Q: What are the two sequences?

A: The target, an ASCH domain-containing protein or one domain of it, is: MKYKVGDVVLVETFAGPKVHVRLKKRILKPKNGWGADGWDAQLIYKKEVDTLRKNGVPYKKDTKPVVFVFDWHIIKRKR

The starting nanobody is: QVQLQESGGGLVQPGGSLRLSCAASGRGFSIYDMGWFRQAPGKGREFVASISGSGGSTDYTDSVKGRFTISRDNAKNTMYLQMNNLKPEDTATYYCARWLTYNGKYILESKVHWGQGTQVTVSS

Numbering runs sequentially along each chain, without an antibody numbering scheme.

Q: Where does the nanobody sit?

A: Its CDR3 lies along the target strand spanning V66 to F70 and reaches nearby loops at T13, F14, W34 and P58. CDR2 and framework residues meet the target loop from G56 to K60. All structures and binding changes here are a computer model's predictions, not measurements. Each variant is compared with the parent sequence, the best design so far.

Q: The nanobody's V112, in CDR3, rests against the target's P58. What does V112I do?

A: It is predicted to diminish binding, and the model cannot place the variant reliably. Isoleucine adds just one carbon, so the fit beside the proline may be snug already.

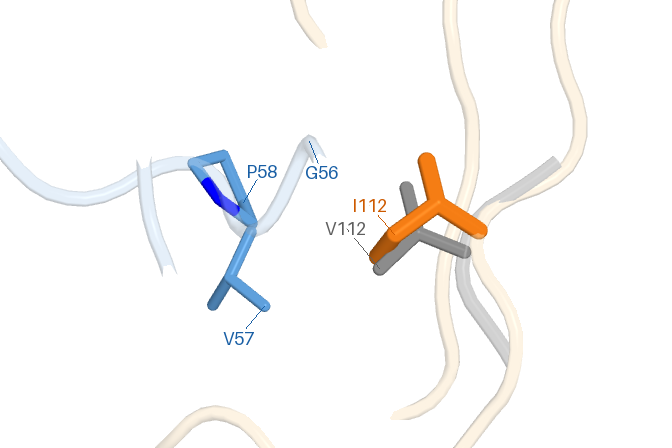
V112I near target G56, V57 and P58, with the old side chain gray, the new one orange and target residues blue. In every panel, a dashed line is a polar contact in that particular model; a bond that most other predictions lack is treated as absent in the text.

Q: D59, in CDR2, touches the target's K60 and forms a salt bridge with it. How does D59S fare?

A: It underperforms in silico, with no dependable binding geometry. Serine has no negative charge to offer the lysine, which probably accounts for the loss.

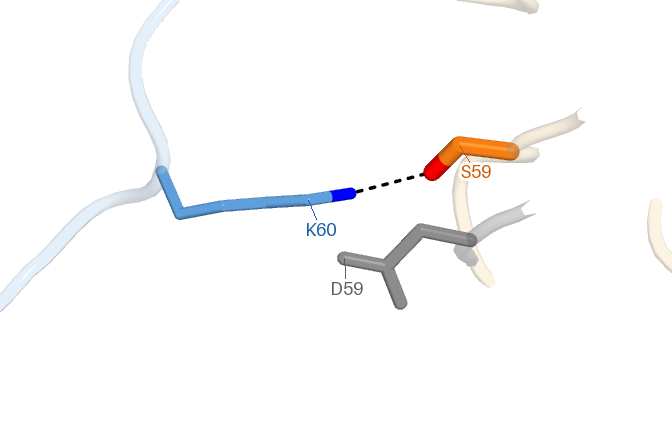
D59S beside target K60.

Q: Y102, in CDR3, lies against the target's I27, W34, G35 and F68. What about Y102V?

A: The modelled interface improves, and this becomes the parent sequence. V102 contacts the target's P30 and F68, while the nanobody's L100 gains a contact with W34. A compact hydrophobic side chain may let the two loops settle together better than the bulky ring does.

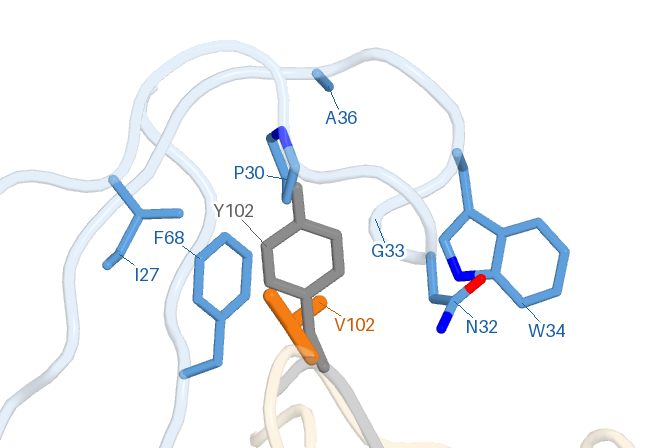
Y102V among target I27, P30, W34 and F68.

Q: Y106, in CDR3, touches the target's V57 and P58, and its backbone hydrogen-bonds to that of F68. What happens with Y106P?

A: The predicted effect is strongly negative, and the binding mode becomes uncertain. Proline removes the aromatic ring, lacks a backbone NH and restricts the chain, so it probably disrupts the pairing with the target strand.

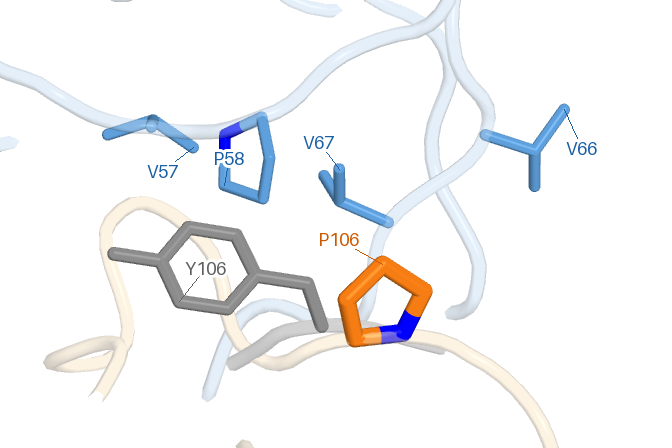
Y106P near target V57, P58, V66 and V67.

Q: W99, in CDR3, also leans on the target's P58. And W99L?

A: That variant is far less likely to bind, by the model, which finds no convincing placement for it. Proline sits well against a broad aromatic face, and leucine, although hydrophobic, cannot supply one.

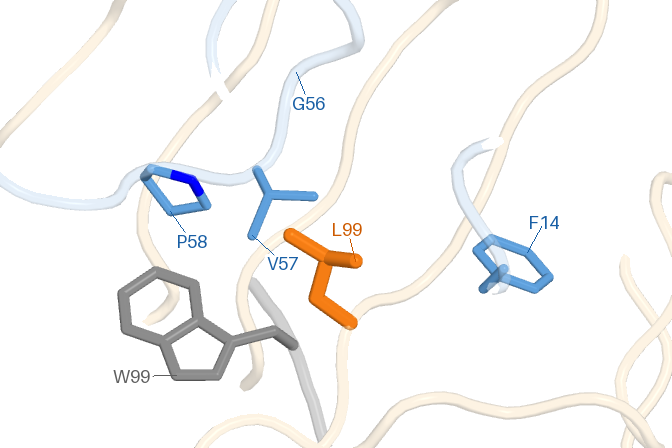
W99L near target F14, V57 and P58.

Q: K111, in CDR3, contacts the target's F14. What does K111W do?

A: The modelled interface deteriorates sharply, leaving no trustworthy arrangement to inspect. Lysine can lay its slender, flexible chain along a phenyl ring, whereas tryptophan may be too bulky and rigid for this spot.

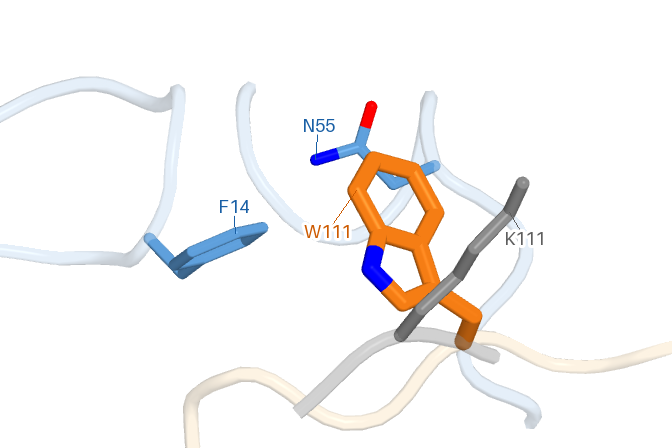
K111W near target F14 and N55.

Q: L108, in CDR3, sits against the target's T13, V67 and V69 and makes a backbone hydrogen bond with F68. How does L108I compare?

A: It underperforms badly in silico, and its position on the target is unresolved. The two side chains are the same size, so shape is the likely issue: isoleucine branches right next to the backbone, where this one meets the target strand.

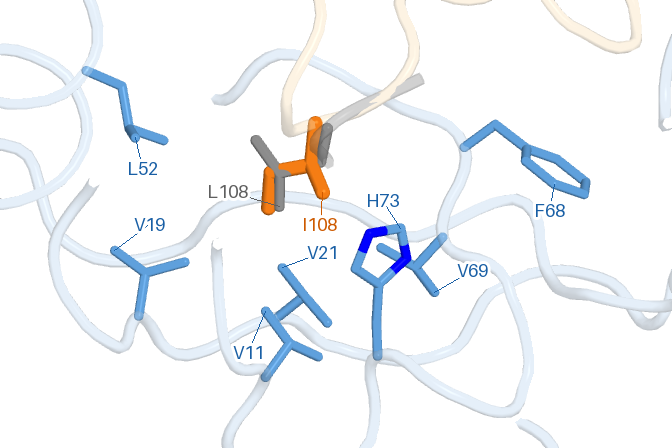
L108I among target V11, V19, F68 and V69.

Q: S50, in CDR2, has no consistent target contact, while V102 touches the target's P30 and F68. What about S50M+V102S?

A: The pair is predicted to diminish binding greatly, and no reliable complex emerges. Serine may give up useful hydrophobic contact at 102, or methionine may crowd the nanobody around 50. The two effects cannot be separated.

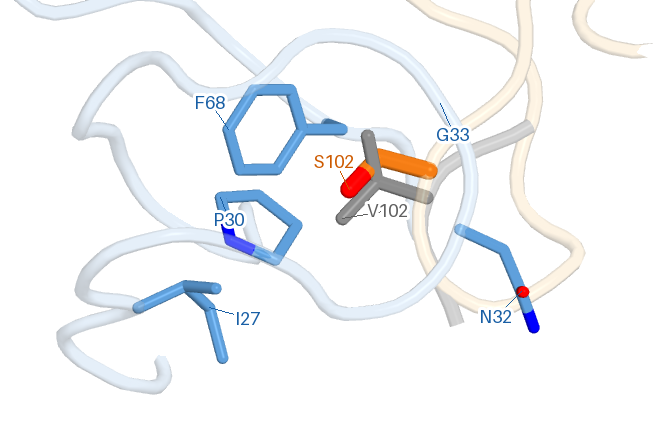
V102S near target I27, P30 and F68.

Q: T101, in CDR3, only grazes the target's N32, and Y106 lies against V57 and P58 while pairing with the F68 backbone. What comes of T101S+Y106I?

A: The predicted effect is negative. S101 makes a backbone hydrogen bond to the target's N32, and I106 keeps P58 and the F68 bond but trades V57 for V67. Elsewhere, the nanobody's D59 loses its close packing with target K60, and its E109 loses a hydrogen bond to the target's F70 backbone. Removing the ring may shift the loop, though neither mutation is isolated.

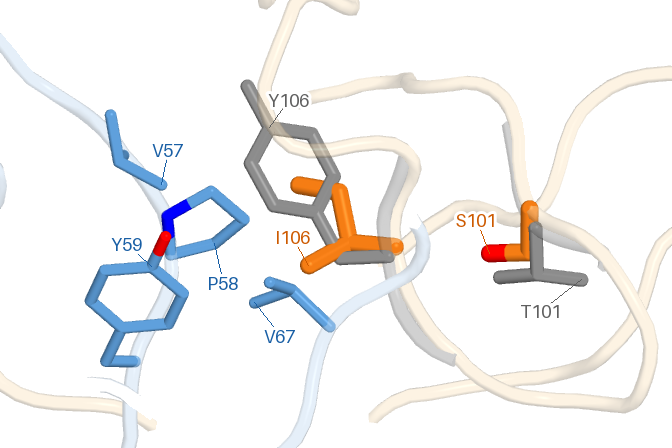
Y106I, from T101S+Y106I, near target V57, P58 and V67.

Q: E109, in CDR3, touches the target's V69 and H73 and hydrogen-bonds to H73 and the F70 backbone. What does E109K do?

A: It is predicted to boost binding and joins Y102V in the parent sequence. K109 gives up those hydrogen bonds but contacts the target's E12, T13 and H73, forming a salt bridge with E12. The gain may come from removing a negative charge near E12 and reaching that loop, as much as from the bridge itself.

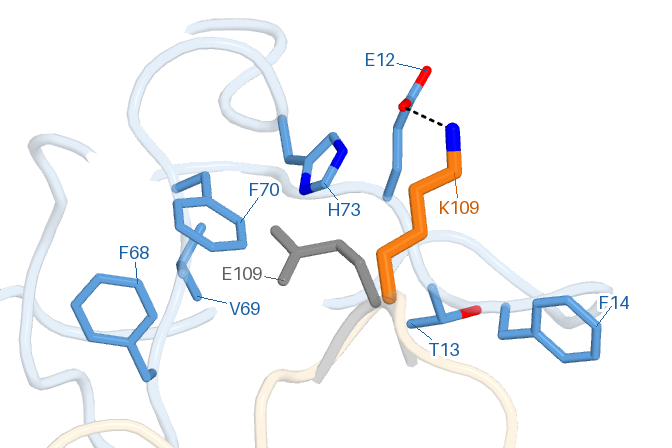
E109K among target E12, T13, F70 and H73.

Q: K105, in CDR3, lies along the target's V66, V67 and F68, and K109 has those contacts with E12, T13 and H73. How does K105H+K109R fare?

A: Predicted binding is essentially unchanged, so the parent sequence stays. H105 keeps the target's V66 and V67 and hydrogen-bonds to D40, while R109 reproduces the lysine's contacts, salt bridge included. Each seems an adequate substitute, unless opposing effects cancel.

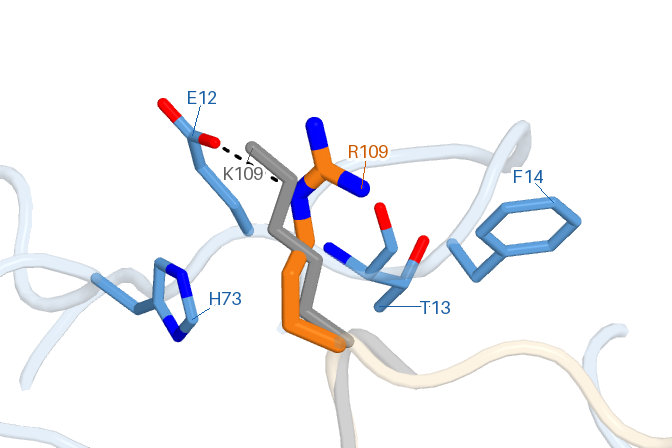
K109R, from K105H+K109R, near target E12, T13 and H73.

Q: W99 rests on the target's P58, and K109 bridges to E12 while touching T13 and H73. What about W99Y+K109N?

A: This variant outperforms the parent sequence in silico, and both mutations are carried forward. Y99 still meets P58. N109 keeps the target's E12, T13 and H73, exchanging the salt bridge for hydrogen bonds to H73 and the F14 backbone. The nanobody's framework W114 gains contact with P58, while its D59 loses packing against K60 but remains salt-bridged. A positive charge at 109 thus appears dispensable, although neither mutation can take the credit alone.

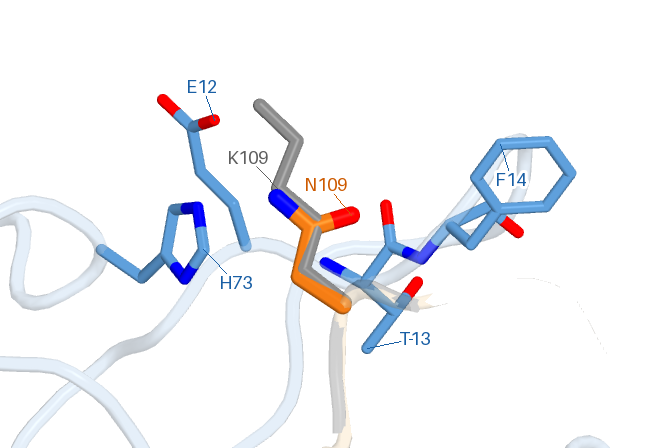
K109N, from W99Y+K109N, near target E12, T13, F14 and H73.

Q: T101 brushes the target's N32, and K105 now touches D40, V66, V67 and F68, with a salt bridge to D40. What does T101S+K105W do?

A: The predicted effect is neutral, and neither mutation is kept. S101 remains marginal at N32. W105 contacts just the target's V66 and V67, and the nanobody's G104 gains a backbone hydrogen bond to K60. That bond and the ring's packing may offset the lost salt bridge.

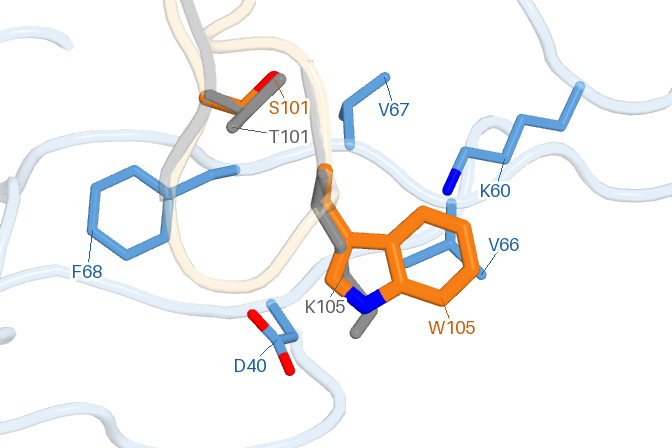
K105W, from T101S+K105W, near target D40, K60, V66 and V67.

Q: In CDR3, I107 nestles against the target's W34, F68 and F70, while S110 hardly reaches F14. What happens with I107V+S110T?

A: The modelled interface deteriorates markedly. V107 keeps F68 and F70 but loses W34, which T110 touches instead. Valine may be too short to span the three aromatic rings, or the added methyl at 110 may displace the loop.

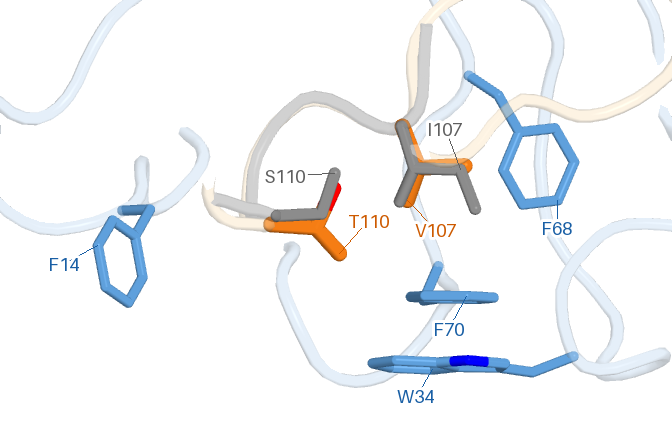
I107V+S110T among target F14, W34, F68 and F70.

Q: V112 still sits against the target's P58. How does V112D compare?

A: It is much less likely to bind, by the model, and cannot be positioned with any certainty. Aspartate probably pays a penalty for putting a charge against the nonpolar proline ring. Together with V112I, this suggests that both size and hydrophobicity matter here.

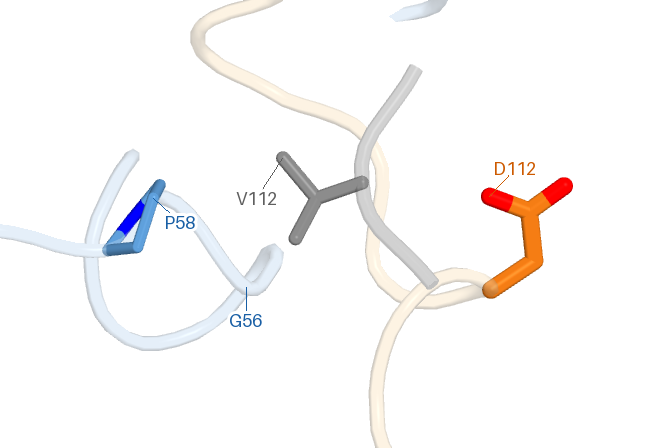
V112D laid onto the earlier design's pose, near target G56 and P58.

Q: D59 holds its salt bridge to the target's K60. What about D59P?

A: The mutation is predicted to diminish binding severely. P59 touches K60 but cannot pair with its charge. Serine also lacks that charge, and proline may additionally distort the nanobody's own backbone.

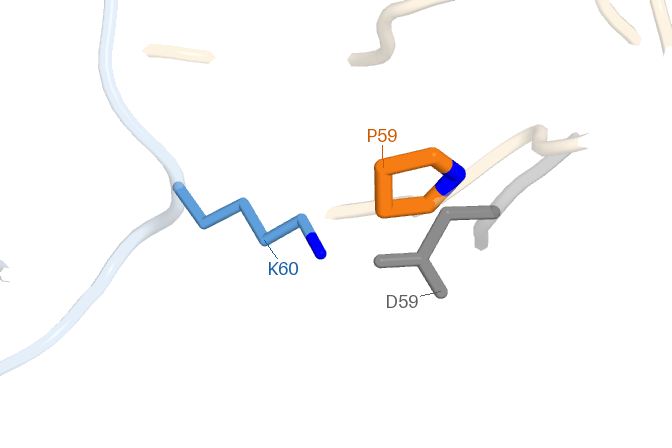
D59P beside target K60.

Q: L108 retains its contacts with the target's T13, V67 and V69 and its backbone bond to F68. What does L108F do?

A: It falls far short of the parent sequence in silico, with no clear binding mode. The ring is probably too large for the space. Since isoleucine also fares poorly, the site seems to select leucine's shape over hydrophobicity in general.

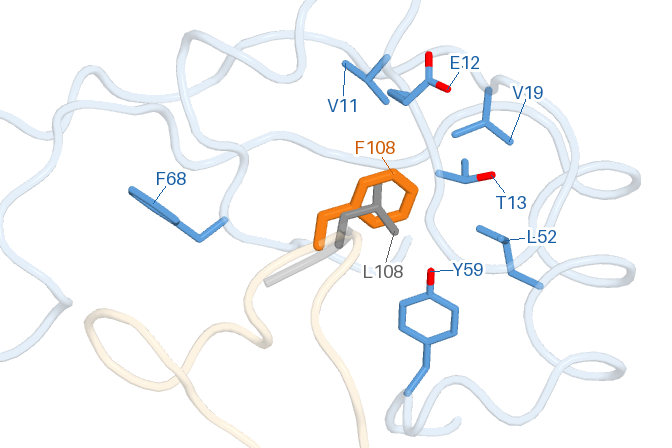
L108F among target V11, T13, V19 and F68.

Q: Y99 lies against the target's P58. And Y99H?

A: The predicted effect is heavily negative, and the model does not settle on a complex. Histidine is aromatic but smaller and more polar than tyrosine or tryptophan, so it may cover the proline poorly.

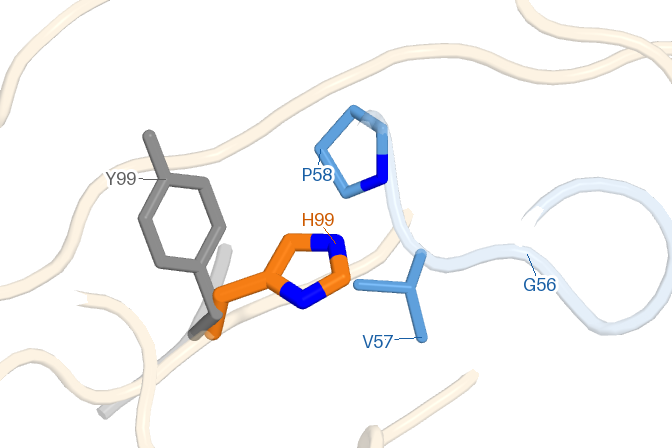
Y99H near target G56, V57 and P58.

Q: Which design comes out best overall?

A: It is the one carrying W99Y+Y102V+E109N relative to the start. It is predicted to bind far better than the starting nanobody, and its interface is modelled with confidence.

Its sequence is: QVQLQESGGGLVQPGGSLRLSCAASGRGFSIYDMGWFRQAPGKGREFVASISGSGGSTDYTDSVKGRFTISRDNAKNTMYLQMNNLKPEDTATYYCARYLTVNGKYILNSKVHWGQGTQVTVSS

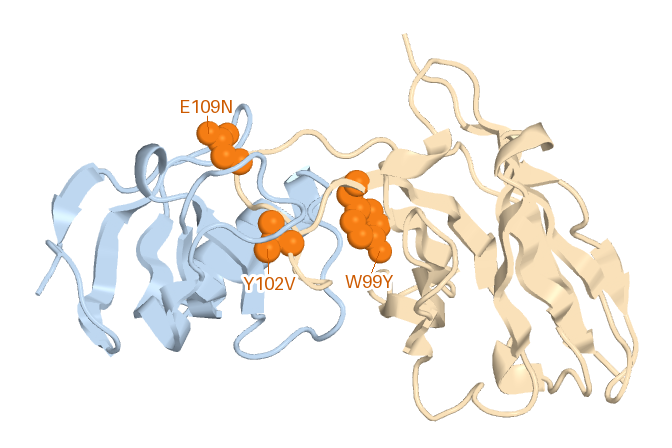
The whole final complex, with the target pale blue, the nanobody pale orange and side chains that differ from the start as orange spheres.

Q: What does this target want from a binder?

A: The predictions favor a CDR3 whose backbone pairs with the target's F68 through positions 106 and 108. Leucine suits 108, against target T13, V67 and V69. Tyrosine at 106 and isoleucine at 107 also look worth keeping, though the evidence for those side chains comes largely from double mutations.

Around the target's P58, the model prefers a large aromatic ring at nanobody position 99 and valine at 112, with framework F37 and W114 alongside. It also favors aspartate at 59 to pair with target K60, lysine at 111 against target F14, and a compact hydrophobic residue at 102 facing target P30 and F68. Position 109 does best with a polar or positive side chain reaching target E12, T13 and H73, while 101 and 105 appear more forgiving.

The predictions argue against proline at 59 or 106, glutamate at 109, aspartate or extra bulk at 112, tryptophan at 111, and leucine or histidine at 99. Even a change as mild as leucine to isoleucine at 108 carries a large predicted cost.